# Editing a nanobody against the ribonuclease P protein

The starting design was a 115-residue nanobody (VHH) that could not be placed reliably on its target, the protein component of ribonuclease P from Actinomycetota. All structures and binding effects described here were computed, and none was measured in a lab.

Target sequence: MVFSHGKRCRVGGITVLWAPGHPDEVRVGLVASRRVGKAVVRNRVKRRLRAALMEIDPASGRDYVIVAGRQVAEAPFLTVVGWLRATLGQR

Starting nanobody: EVQLVESGGGLVQTGDSLRLSCAASGSSSKFPVQAWFRQAPGKQRELVARVMDDGETGYADFAKVRFTISRDTAKQTVYLQMSSLRPEDTAVYYCAVLARVRIYWGQGTQVTVSS

Backbone model:
Amino acid sequence: MVFSHGKRCRVGGITVLWAPGHPDEVRVGLVASRRVGKAVVRNRVKRRLRAALMEIDPASGRDYVIVAGRQVAEAPFLTVVGWLRATLGQR
Amino acid sequence: EVQLVESGGGLVQTGDSLRLSCAASGSSSKFPVQAWFRQAPGKQRELVARVMDDGETGYADFAKVRFTISRDTAKQTVYLQMSSLRPEDTAVYYCAVLARVRIYWGQGTQVTVSS
Repeated sequence: MVFSHGKRCRVGGITVLWAPGHPDEVRVGLVASRRVGKAVVRNRVKRRLRAALMEIDPASGRDYVIVAGRQVAEAPFLTVVGWLRATLGQR
Repeated sequence: EVQLVESGGGLVQTGDSLRLSCAASGSSSKFPVQAWFRQAPGKQRELVARVMDDGETGYADFAKVRFTISRDTAKQTVYLQMSSLRPEDTAVYYCAVLARVRIYWGQGTQVTVSS
């Protein structure tokens, strides 16, 4: 489980946890905590993360869990992309 | 599991148009994001365009005017219409989808634009 055995990195409104996964795959779980808001806000956060995720090419062979904070709902889109690059692209 | 098959690539001349297709098959039918990427020799793979499940699109700067992403959800197919092609558009074009918790990639289709 990524939460139990993974590494962690936080940049801006995003915390990313990762652990070794299948060598030829990238798996990504998206989590919007209850502190983010009601369901409508959490769905907006997840939709924005899905869009931003396709702007990057994360390292293969890892399972990722992306935990989004409230900031993701309203931050400029390129800012969200930048947070993902800073957390997912690190070696 | 999701399988993606690109088609429509080939050798064309500067100024030509080309339509790429990406057919999805497998156990998942829900794709929150579908996208096209490209990779030229010696370069990093880069986003060309994406489309969300509500129809919202996004394009790389080089693609905004000349390329159009669209999809046919009934056929589980996403398209990339490319026009006014230039030699610098030469690349392998990859289809990608986000399905549940995984990103799936096709094997790519070569597009070569001669001067």

Residues are numbered sequentially along each chain, without an antibody numbering scheme. Edits always refer to the nanobody.

## Design 1: Positions 101 and 102

In CDR3, Val101 went to Ser and Arg102 to Lys. Neither old residue had contacts that could be assigned.

The pair came out ahead in the prediction and became the best design so far. Ser101 made a backbone-to-backbone hydrogen bond with target Val28, while Lys102 lay against target Glu25 and formed a salt bridge with it. CDR3 appeared to have paired with the edge of a target strand, though neither edit can be credited alone.

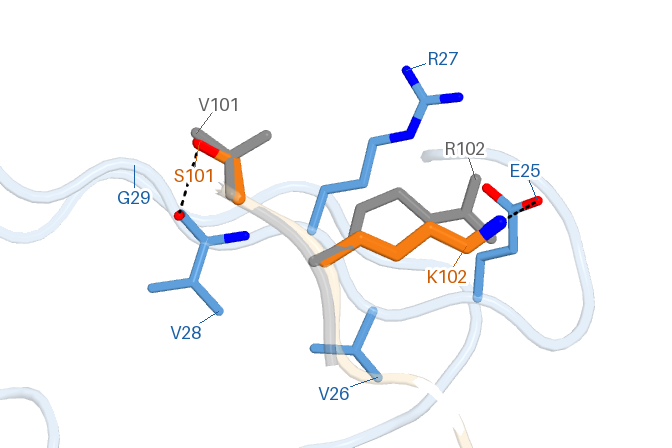
Val101 to Ser and Arg102 to Lys beside target Glu25 through Gly29, with old side chains gray, new ones orange and target residues blue. Only one of the repeated predictions is pictured each time, with dashes for its possible hydrogen bonds; the text goes by what most predictions agree on, which may be fewer bonds.

## Design 2: Position 101

Ser101, hydrogen-bonded through its backbone to target Val28, was changed to Thr.

The result was a predicted loss. Thr kept the bond and also leaned against Val28, so the contacts do not explain the setback. Touching more of the target did not in itself help.

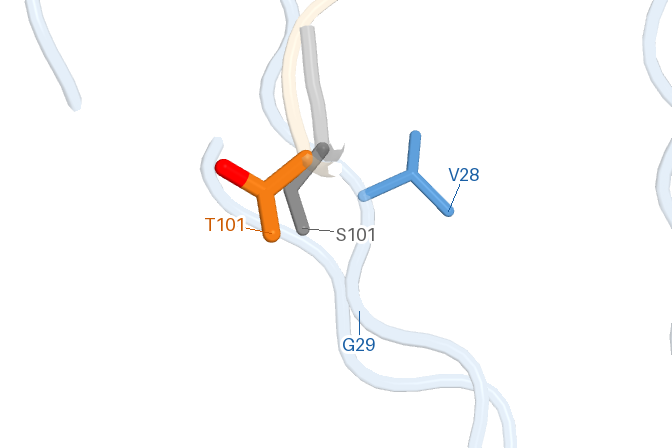
Ser101 to Thr, with target Val28 and Gly29.

## Design 3: Position 53

The edit was Asp53 to Ser in CDR2, where the aspartate formed a salt bridge with target Arg47.

This was predicted to impair binding severely, and the nanobody no longer docked reliably. Serine is shorter and uncharged, which suggests that the charge pairing with this helical arginine helped anchor the complex.

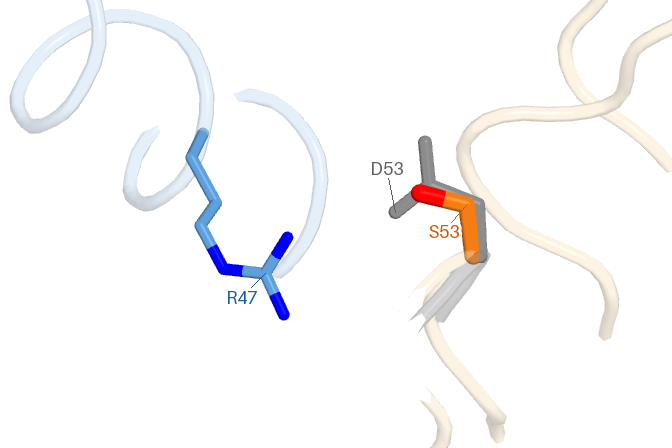
Asp53 to Ser, with target Arg47.

## Design 4: Positions 100 and 102

Arg100 to Gly was combined with Lys102 to Arg. Arg100 had no consistent target contact, whereas Lys102 held the salt bridge to target Glu25.

The design fell far behind in the prediction, with no dependable placement. Glycine may have loosened CDR3, or arginine, also present at 102 in the unplaced starting design, may have fitted poorly despite keeping the charge.

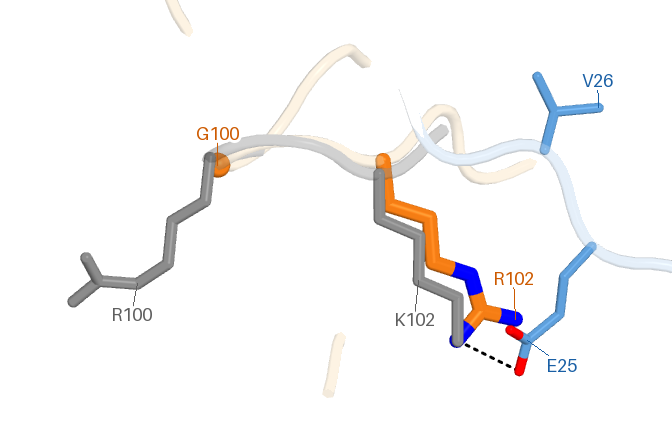
Lys102 to Arg and Arg100 to Gly, with target Glu25 and Val26.

## Design 5: Positions 50, 96 and 98

The edits were Arg50 to Asn, Ala96 to Tyr and Leu98 to Gly. Nanobody Arg50, in CDR2, rested on target Ala51, hydrogen-bonded to its backbone and paired with target Glu55. Ala96 grazed target Met54, and Leu98 lay against the target's own Arg50.

A large predicted loss followed, leaving the binding geometry uncertain. Removing a salt bridge, stripping a hydrophobic side chain and crowding a small site could each have contributed.

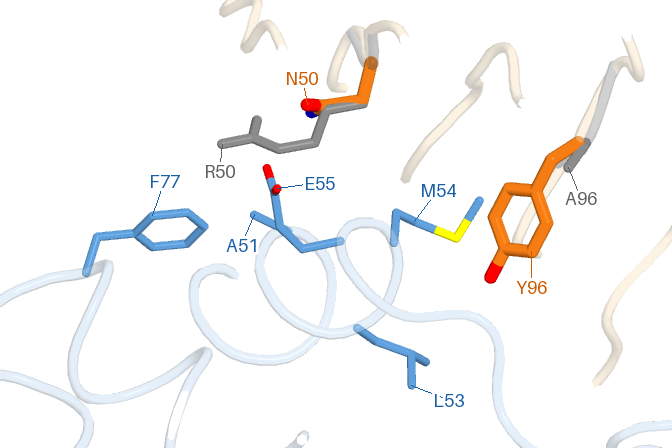
Arg50 to Asn and Ala96 to Tyr, laid onto the earlier pose, with target Ala51, Leu53, Met54, Glu55 and Phe77.

## Design 6: Positions 50, 56 and 103

Nanobody Arg50, the partner of target Ala51 and Glu55, became Thr. Glu56, which brushed target Arg47, became Arg. Ile103, which touched target Val26 and shared a backbone hydrogen bond with it, became Leu.

Together these were predicted to diminish binding sharply, and no clear docking emerged. Plausible causes include the lost pairing with Glu55 and a new positive charge near Arg47.

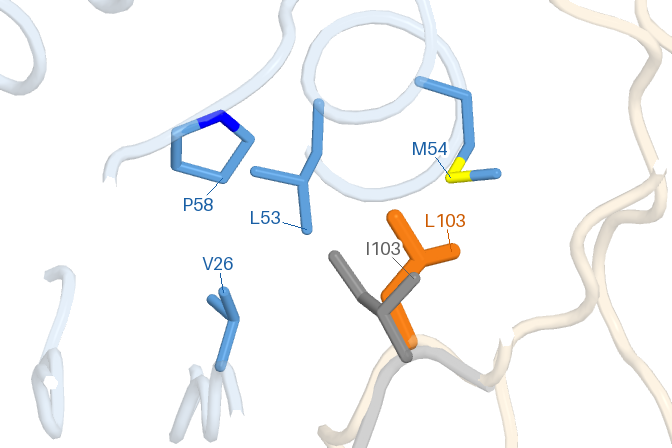
Ile103 to Leu, laid onto the earlier pose, with target Val26, Leu53, Met54 and Pro58.

## Design 7: Position 50

Nanobody Arg50 to Met was tried alone, again replacing the residue that met target Ala51 and Glu55.

It came out far behind in the prediction and could not be placed with confidence. Methionine is long and flexible but cannot form a salt bridge, so arginine's charged, hydrogen-bonding tip probably mattered. That would also fit the designs carrying Asn or Thr here.

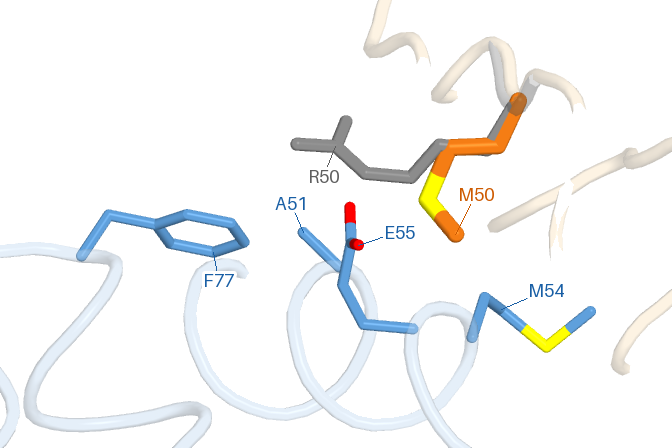
Arg50 to Met, laid onto the earlier pose, with target Ala51, Met54, Glu55 and Phe77.

## Design 8: Positions 33, 35 and 102

Val33 to Ser and Ala35 to Tyr in CDR1 accompanied Lys102 to Phe. Val33 sat against target Arg50 and Met54, Ala35 only just reached Met54, and Lys102 paired with target Glu25.

The predicted loss was large, and the complex had no settled arrangement. Ser offered less nonpolar surface, Tyr needed much more room and Phe could not complement an acid, but their shares could not be separated.

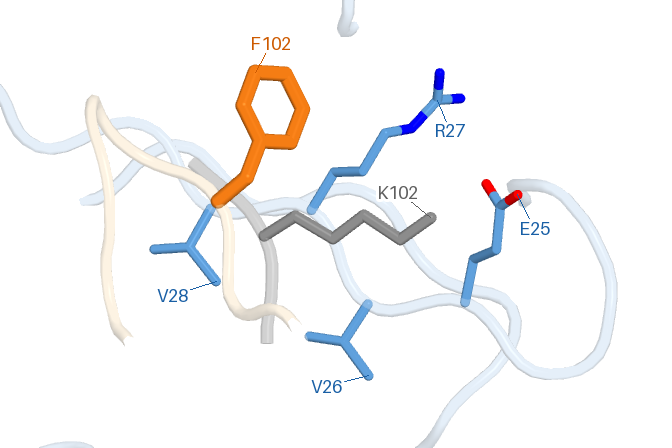
Lys102 to Phe, with target Glu25, Val26, Arg27 and Val28.

## Design 9: Position 34

Gln34 in CDR1, which had no lasting contact with the target, was changed to Met.

The edit was predicted to improve binding and was carried forward. Met34 also stayed clear of the target, but nanobody Phe37 now met target Ile56, and Leu98 and Ile103 both reached target Met54. This position usually points into a nanobody's core, so a hydrophobic residue may have helped indirectly by settling the nearby loops.

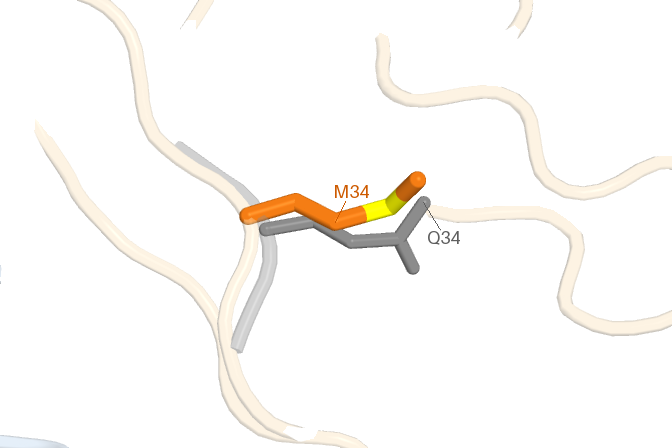
Gln34 to Met, with no target residue close enough to be drawn.

## Design 10: Positions 53, 98 and 101

This design combined Asp53 to Leu, Leu98 to Ile and Ser101 to Phe. Asp53 paired with target Arg47, Leu98 nestled among target Arg50, Leu53 and Met54, and Ser101 bonded to the backbone of target Val28.

Binding was predicted to be greatly impaired, with no trustworthy placement. Given the earlier result with Ser53, losing the acid may have been enough, so little can be concluded about the other edits.

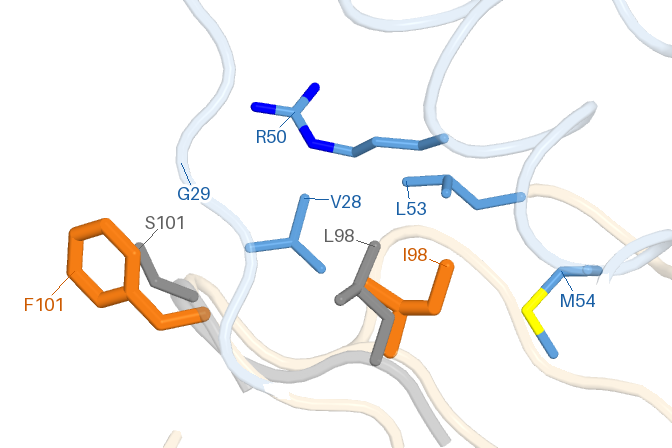
Ser101 to Phe and Leu98 to Ile, with target Val28, Gly29, Arg50, Leu53 and Met54.

## Design 11: Position 103

Ile103 to Leu was tested by itself. The isoleucine touched target Val26, Leu53 and Met54, besides making its backbone bond to Val26.

The design came out behind in the prediction. Leu kept the bond and the Met54 contact but no longer packed against Val26 or Leu53. Nanobody Arg50 gained a hydrogen bond to target Ala51 and contact with Met54, while Phe37 lost target Ile56 and Leu98 lost Met54. In this setting, isoleucine's branching seemed to fit better between strand and helix.

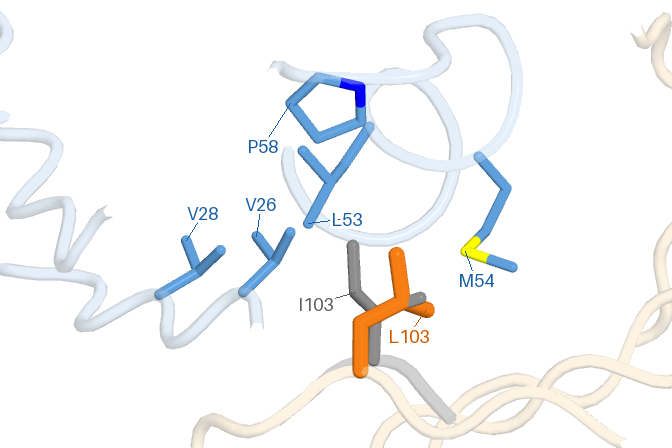
Ile103 to Leu, with target Val26, Val28, Leu53, Met54 and Pro58.

## Design 12: Positions 33, 54 and 101

Val33 went to Thr, Asp54 to Ser and Ser101 to Arg. Val33 contacted target Arg50 and Met54, Asp54 lay against target Arg47 in a salt bridge, and Ser101 had its backbone bond to target Val28.

The trio brought a large predicted loss and an unresolved binding geometry. Removing an acid beside Arg47 is a plausible cause, although the added polarity at 33 or charge at 101 could also have counted.

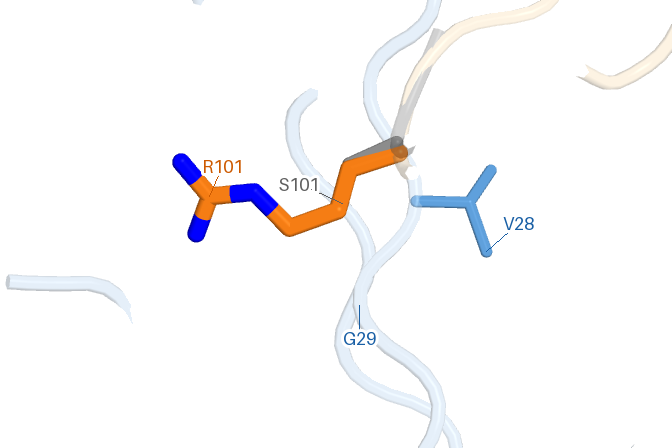
Ser101 to Arg, with target Val28 and Gly29.

## Design 13: Positions 31, 32 and 103

Phe31 to Ile and Pro32 to Trp in CDR1 were joined by Ile103 to Leu. Phe31 had no regular target contact, Pro32 rested on target Arg50, and Ile103 met target Val26, Leu53 and Met54.

The combination was predicted to boost binding and became the best design so far. Ile31 stayed off the target, Trp32 lay against target Arg50, and Leu103 kept the Val26 backbone bond and Met54 contact. Nanobody Arg50, Met52 and Lys102 gained contacts with target Met54, Arg50 and Arg27, respectively. Meanwhile, Phe37 lost target Ile56, Leu98 lost Met54 and Trp105 lost target Asp57.

Since Leu103 alone had been unfavorable, the CDR1 edits probably supplied the gain or changed how leucine fitted. Tryptophan's broad ring suits an arginine neighbor, but its effect was not isolated.

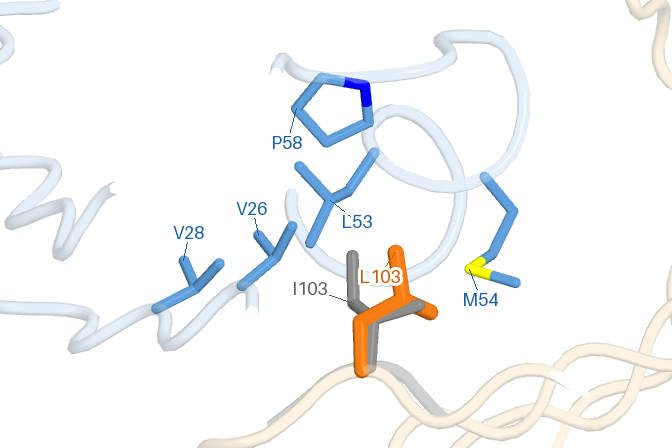
Ile103 to Leu, with target Val26, Val28, Leu53, Met54 and Pro58.

## Design 14: Position 101

Ser101 to Thr was tried on the updated nanobody, where serine still bonded to the backbone of target Val28.

Predicted binding was essentially unchanged, and Ser stayed. Thr again kept the bond and added contact with Val28. Its earlier penalty apparently depended on the surrounding design, but it helped in neither case.

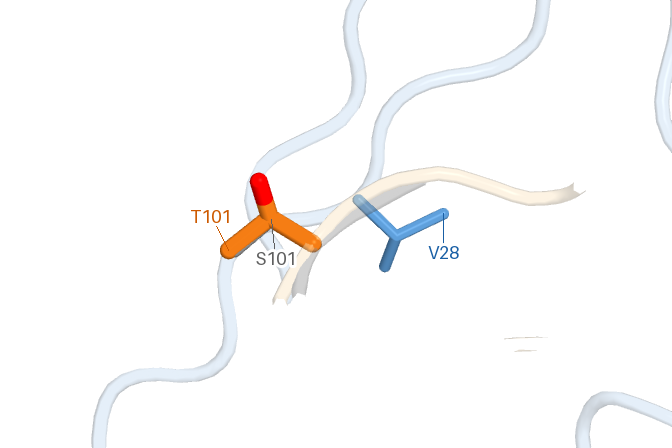
Ser101 to Thr, with target Val28.

## Design 15: Positions 32, 50 and 98

The edits were Trp32 to Gln, Arg50 to Met and Leu98 to Trp. Trp32 touched target Arg50, and Leu98 touched target Arg50 and Leu53. Nanobody Arg50 lay across target Ala51 and Met54 and paired with Glu55.

This design finished far behind in the prediction, without a credible docking. Met50 had caused a similar collapse alone, so it may account for this one, whatever the other edits did.

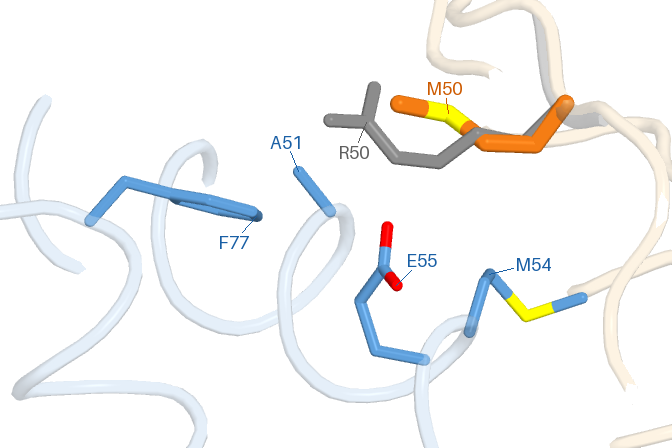
Arg50 to Met, laid onto the earlier pose, with target Ala51, Met54, Glu55 and Phe77.

## Design 16: Position 101

Ser101, with its backbone bond to target Val28, was changed to His.

The prediction came out about level, so Ser was retained. His preserved the bond and added no contacts, consistent with a position that works mainly through its backbone.

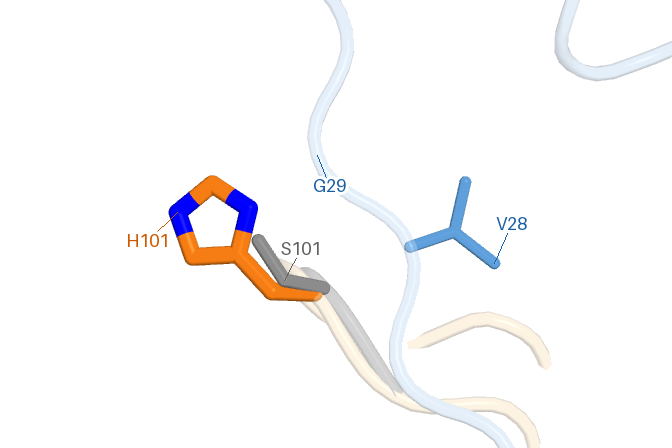
Ser101 to His, with target Val28 and Gly29.

## The best design and what the target wants

Design 13 was the best overall, coming out far ahead of the start in the prediction, with moderate confidence in its interface. It carried Ile31, Trp32, Met34, Ser101, Lys102 and Leu103.

Final nanobody: EVQLVESGGGLVQTGDSLRLSCAASGSSSKIWVMAWFRQAPGKQRELVARVMDDGETGYADFAKVRFTISRDTAKQTVYLQMSSLRPEDTAVYYCAVLARSKLYWGQGTQVTVSS

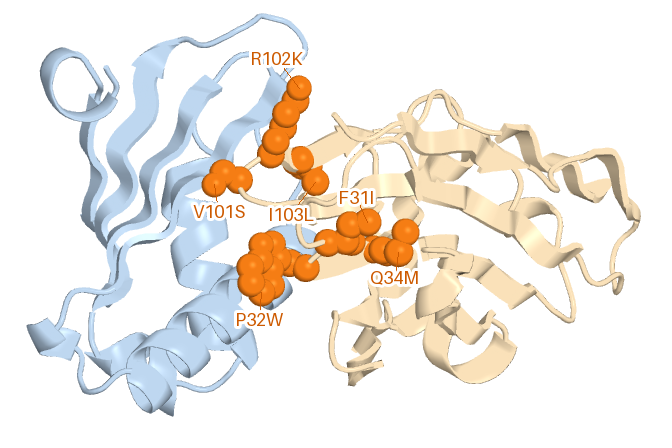
The final complex, with the target pale blue, the nanobody pale orange and side chains that differ from the start as orange spheres.

The predictions favored a CDR3 aligned with the target's strand, with the backbones of 101 and 103 bonded to target Val28 and Val26, and Lys102 paired with target Glu25. Position 101 accepted Ser, Thr or His in the final setting, with nothing gained over Ser.

Along the target's helix, they favored complementary charges: nanobody Arg50 for target Glu55, and CDR2 aspartates near target Arg47. Asp53 mattered when edited alone, although Asp54 held that salt bridge in the final model. Framework Arg45 also paired with target Asp57, but was never varied.

Nonpolar side chains completed the modelled interface. Nanobody Trp32, Val33, Phe37, Met52, Leu98 and Leu103 covered target Arg50, Ala51, Leu53 and Met54, with Met34 apparently helping from behind.

The clearest edits to avoid were those removing the charge at nanobody position 50 or 53. The predictions also gave no support to bulky residues at 35 or 96, polar ones at 33 or replacements for Lys102, though that evidence came only from combined edits.